# Mutating a minibinder against CadC

The target was the cadmium resistance transcriptional regulatory protein CadC.

Target sequence: MGNDVCDVYLFDEHKVVRVKANMEVVDLAPMLSIYKALADKNRLSICYSLLLEEKLCVCDLANIIGATVATTSHHLRYLLKAHIVNVEKQGKNAFYELKDDHIKTLIRTALAHGDEENVE

Starting binder: SSSSGGAPSPAEREAAAQKLQVFIYKYYDRSDALLAQPILSRADAEQLVADMKADGEALLQDPVVRRENREDLRNFLEFTEEELEEKLAAQ

Structure prediction before any mutation:
Amino acid sequence: MGNDVCDVYLFDEHKVVRVKANMEVVDLAPMLSIYKALADKNRLSICYSLLLEEKLCVCDLANIIGATVATTSHHLRYLLKAHIVNVEKQGKNAFYELKDDHIKTLIRTALAHGDEENVE
Amino acid sequence: SSSSGGAPSPAEREAAAQKLQVFIYKYYDRSDALLAQPILSRADAEQLVADMKADGEALLQDPVVRRENREDLRNFLEFTEEELEEKLAAQ
């Protein structure tokens, strides 16, 4: 009876203790904020656009995603707050880019995972 | 081109998008003003949210807005409400 490895009430104490210790030193809130920000078609389209063309202004992005400047600015404000994009002034224009290589890798990995069921 | 329940024309899509744009600018102006105050009144925040939701429902009476722009409207409402609540909670 007590030897069932898949018994619902039995658990591996060593694994649980180790994982709990690691959980005490990690903060998952920033990661949740990232996933919440990326769970939107327009924001995901903006991020993909910035993966393909490293820097784009709000007007470029509005034309790419087929939205108004106001709607696009809203989504960019969201992505800025979530630390997914940066904005850089070049002359009188503001250009947006993905924050860092970690965000780029996250988006690339998600695209690759979604495409793995499709063969040429 | 009589009344149709089908796809809106490019001109109809543009008109609907402009309605949402006016709405977003209006409520960004109001929310930014409240968020800039050192202390945000809960009554003022609740009044803005109520006004924004009422205007948003009126905007959705346009079937082209409802078809084409509903998700962005909902997202803007949620974002703005969360911004105000975060400031209230932090003070």

All structures and shifts in binding described here came from computation, not from measurement.

## Around target Thr71 and Lys81

The first mutant carried L20M in binder helix 1, where Leu20 only grazed target Thr71. In silico it underperformed the starting design, which stayed the reference (the best design so far and the parent of each new mutant). Met20 could not be placed reliably, and so faint an original contact does not explain the loss.

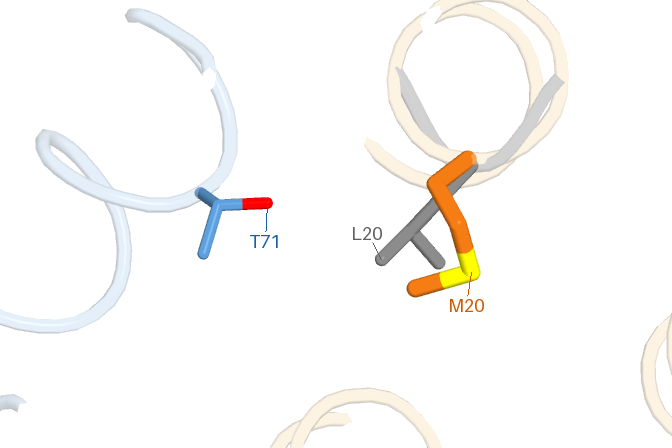
L20M overlaid on the reference pose near target Thr71, with the old side chain in gray, the new one in orange and the target residue in blue. Throughout, dashed lines are the polar contacts of just the one model drawn; some don't hold up in repeat predictions, and the text doesn't count them.

E83K reversed a charge in binder helix 3, where Glu83 lay against target Lys81 and formed a salt bridge with it. This mutant underperformed by a wide margin in silico. Its binding mode was uncertain, but the likely problem was that attraction to Lys81 had turned into repulsion.

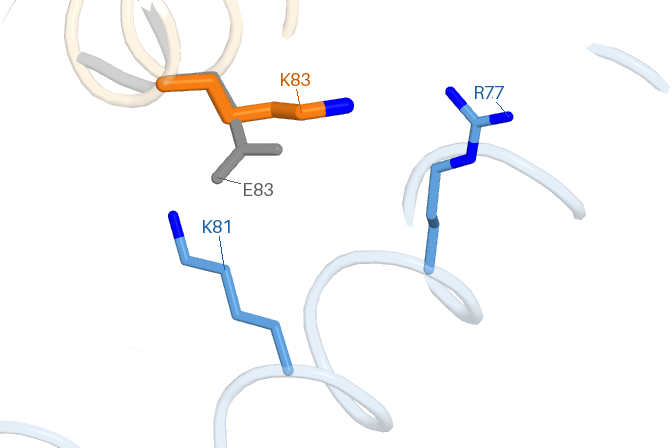
E83K superimposed on the reference pose, with target Arg77 and Lys81.

## Along binder helix 3

D72N neutralized binder Asp72, which hydrogen-bonded to target Asn42 and His75, rested on Thr71 and sat near the like-charged Asp40. The result was a large underperformance in silico, with no dependable pose. Although asparagine would remove any repulsion from Asp40, the carboxylate probably mattered more as a strong hydrogen-bond acceptor.

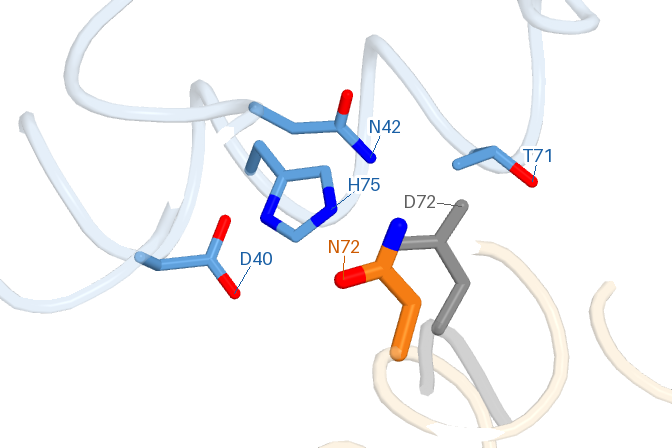
D72N overlaid on the reference pose among target Asp40, Asn42, Thr71 and His75.

Binder Glu82 formed a salt bridge with target Lys36, and E82D shortened it by one methylene. The mutant performed on a par with the reference in silico and was not kept. Asp82 still reached Lys36, suggesting that either length of acid could serve.

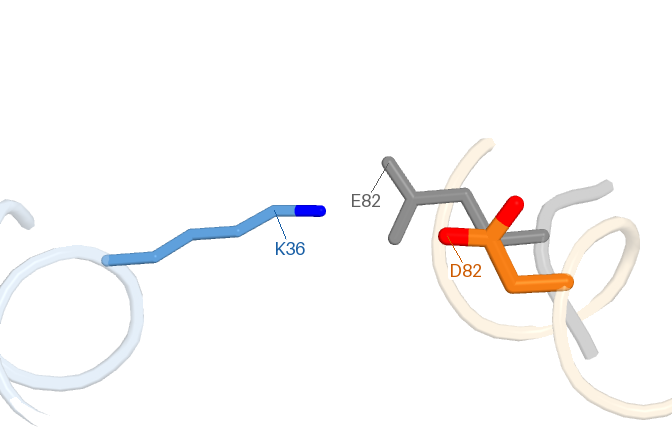
E82D beside target Lys36.

With F76L, an aliphatic side chain replaced the binder ring that leaned on target His74. This underperformed in silico. The complex was too uncertain to read contacts from, but a flat phenyl ring plausibly covered the imidazole better than a smaller, branched leucine could.

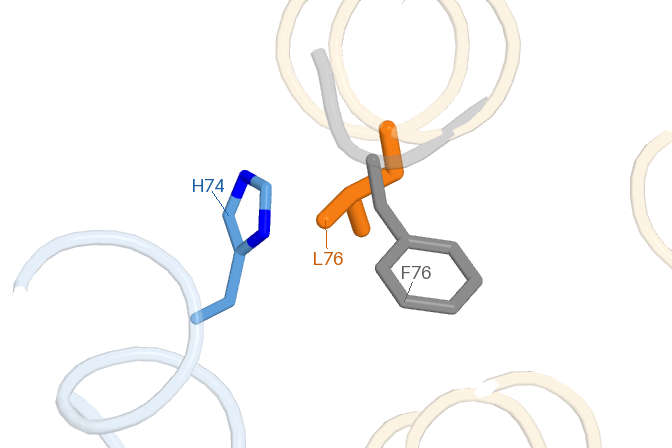
F76L laid over the reference pose next to target His74.

Farther along the helix, E86I put a hydrophobic residue in place of binder Glu86, another salt-bridge partner of target Lys81. The mutant heavily underperformed in silico and gave no trustworthy pose. Isoleucine cannot pair with a charged amine, so the missing salt bridge was the simplest explanation.

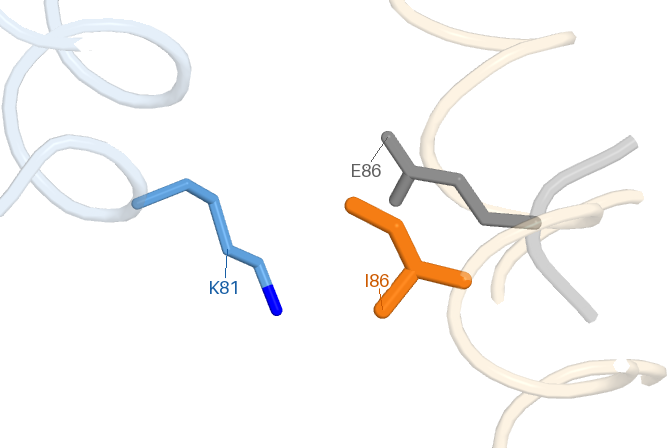
E86I near target Lys81.

## The target helix from His74 to Lys81

Binder Tyr28, in helix 1, hydrogen-bonded to target His74 and lay against both His74 and Arg77. Y28Q exchanged it for a slimmer, flexible amide. In silico this mutant far outperformed the starting design and became the reference. Gln28 kept contact with Arg77 while giving up His74, so the contacts alone do not explain the gain. One possibility is that the bulky ring had crowded a histidine that binder helix 3 also engaged.

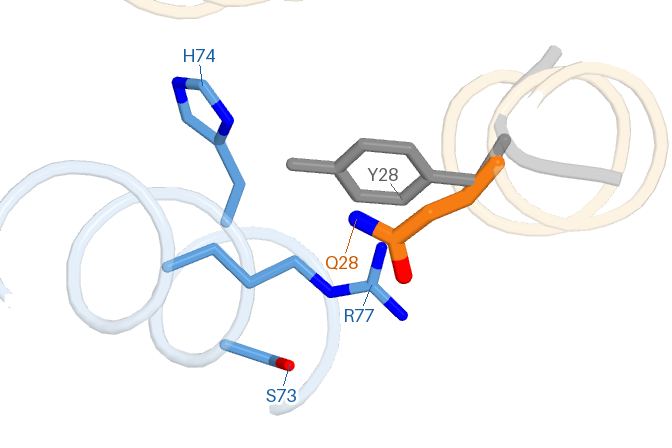
Y28Q with target Ser73, His74 and Arg77.

On the Y28Q background, F79Y added a hydroxyl to binder Phe79, a helix 3 residue nestled among target His74, Tyr78 and Lys81. It underperformed the new reference in silico. Tyr79 touched the same residues and gained no hydrogen bond to the target, so its hydroxyl may have been partly buried without compensation.

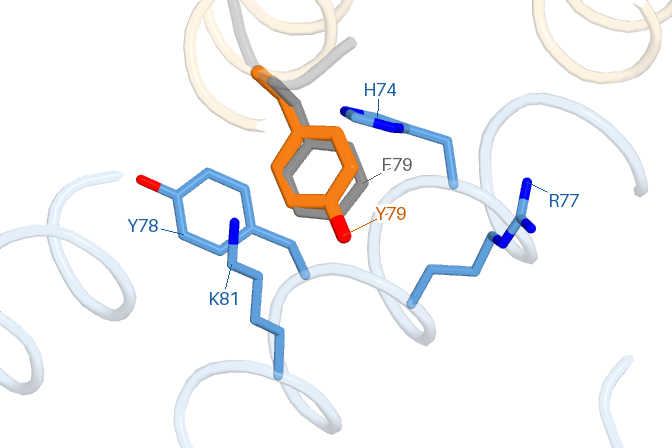
F79Y among target His74, Arg77, Tyr78 and Lys81.

E83Y returned to binder Glu83, which in this reference touched target Lys81 without a clear salt bridge. The tyrosine mutant underperformed in silico, although its side chain still lay against Lys81. Taken with E83K, this suggested that negative charge helped here even without a well-formed ion pair.

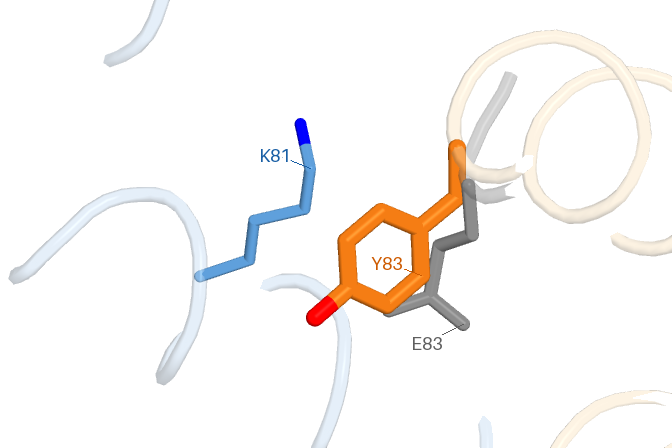
E83Y next to target Lys81.

F79I removed the aromatic ring through which binder Phe79 met target His74, Tyr78 and Lys81. A large underperformance followed in silico, and the binder's position became uncertain. Short, beta-branched isoleucine probably could not span that surface. Since tyrosine had also lost ground, the site seemed to favor a ring with no polar substituent.

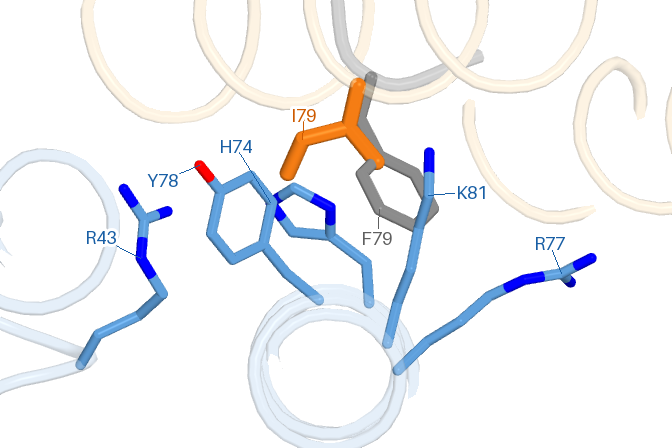
F79I with target Arg43, His74, Arg77, Tyr78 and Lys81.

## The patch at target Thr68 and Ala70

In binder helix 1, Ala17 made only glancing contact with target Thr68, and A17M gave it a much longer side chain. The mutant underperformed in silico. Met17 did settle against target Ala67 and Thr68, so added contact was no guarantee of improvement. Perhaps ordering a flexible side chain there cost more than it returned.

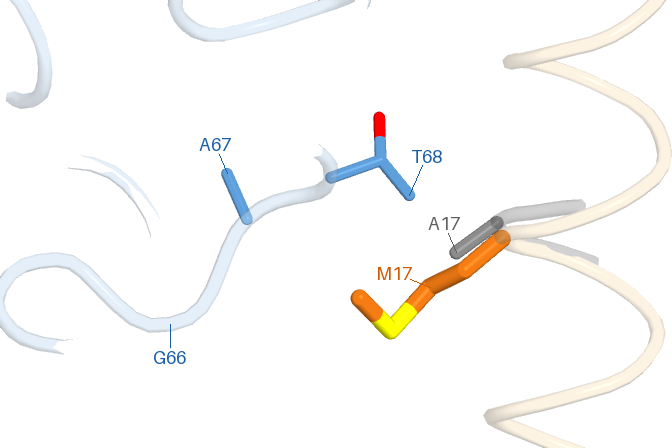
A17M alongside target Gly66, Ala67 and Thr68.

One turn along, Q21L replaced binder Gln21, which fitted against target Thr68 and Ala70 and hydrogen-bonded to the Ala70 backbone. In silico the reference outperformed this mutant by a long way. No reliable pose emerged, but leucine's side chain cannot make that hydrogen bond, which may have held helix 1 in register.

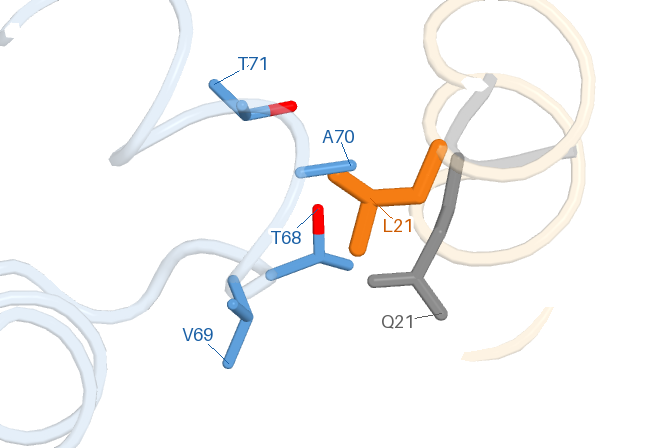
Q21L superimposed on the reference pose, with target Thr68, Val69, Ala70 and Thr71.

## Between target Arg43 and His74

N75S shortened binder Asn75, a helix 3 residue hydrogen-bonded to target Arg43 and His74. It outperformed the reference in silico and was carried forward together with Y28Q. Ser75 kept both partners, and the backbone of neighboring binder Phe76 gained a hydrogen bond to His74. The smaller side chain probably let the helix sit more snugly against the target.

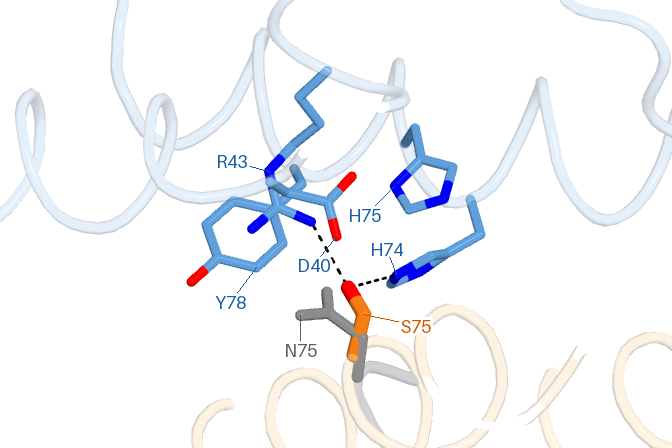
N75S among target Asp40, Arg43, His74, His75 and Tyr78.

## The binder's N-terminal loop and helix 1

S9T added a methyl group to binder Ser9, a loop residue with no lasting contact with CadC. The mutant roughly matched the reference in silico and was not adopted. Thr9 found no stable partner on the target either, which likely explained the indifference.

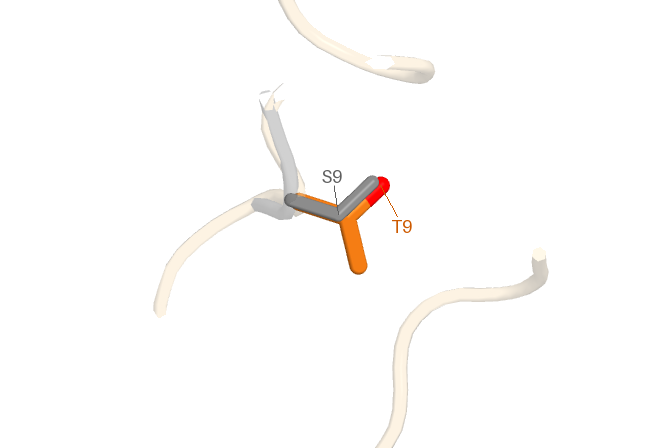
S9T, with no target residue near enough to show.

Binder Ser2 likewise had no consistent hold on the target, and S2L made it hydrophobic. Performance in silico was essentially unchanged, so serine stayed. Leu2 did not engage CadC in any steady way, as expected if this end of the chain lay outside the interface.

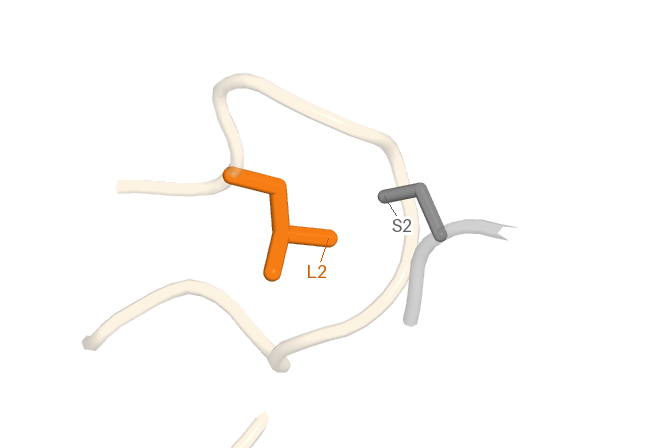
S2L, with the earlier binder overlaid on the new pose and no target residue close enough to draw.

Y25L swapped the helix 1 ring of binder Tyr25, which rested on target Ala70, for a branched aliphatic group. The two designs came out about level in silico, and the reference stood. Leu25 also covered Ala70, implying that nonpolar contact was enough, without a ring or hydroxyl.

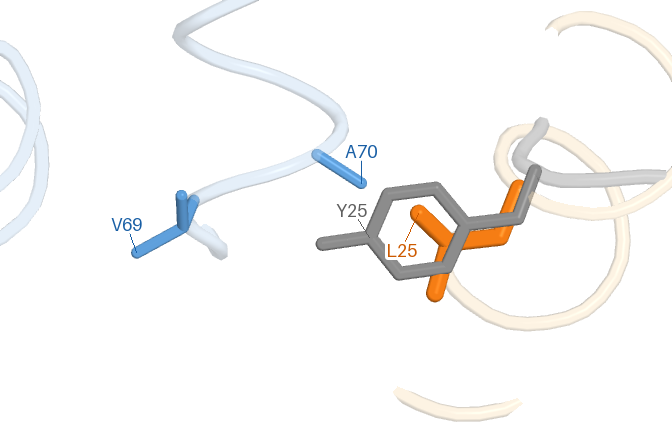
Y25L beside target Val69 and Ala70.

## The whole interface

The best design combined Y28Q and N75S, and it far outperformed the starting binder in silico. Its interface was predicted with confidence, and in that model binder Gln28 also hydrogen-bonded to target Arg77.

Final binder: SSSSGGAPSPAEREAAAQKLQVFIYKYQDRSDALLAQPILSRADAEQLVADMKADGEALLQDPVVRRENREDLRSFLEFTEEELEEKLAAQ

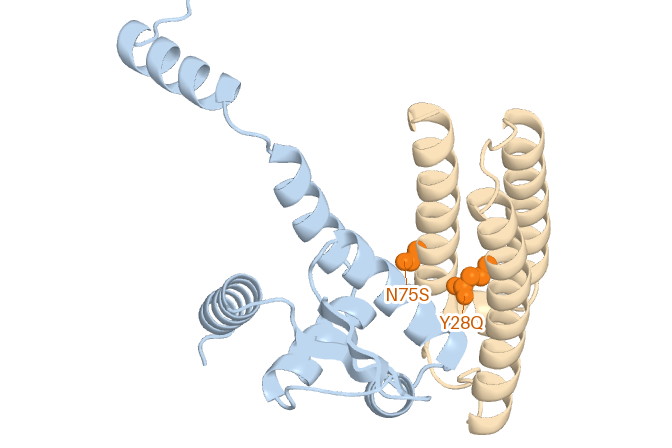
The final complex, with CadC in pale blue, the binder in pale orange and the side chains changed by Y28Q and N75S as orange spheres.

The predictions favored a binder that met the target helix around His74 with aromatic rings and compact polar groups. On binder helix 3, Phe76 was preferred to leucine, and Phe79 to both tyrosine and isoleucine. Nearby, smaller polar residues did better: binder Gln28 against target Arg77, and binder Ser75 bridging target Arg43 and His74. On helix 1, binder Gln21 supplied an amide for the target Ala70 backbone, while position 25 accepted tyrosine or leucine.

Acidic side chains were favored at binder Asp72, facing target Asn42 and His75, and at binder Glu83 and Glu86, flanking target Lys81. Binder position 82 took either acid, and its salt bridge was absent from the final model. Binder Ile24 (on target Ala70 and Thr71) and Asp32 (paired with target Arg77) also belonged to the interface but were never varied.

The predictions argued against removing the charge at binder positions 72, 83 or 86, making position 21 hydrophobic, or placing methionine at 17 or 20. The mutations tried in the binder's N-terminal loop offered no predicted gain.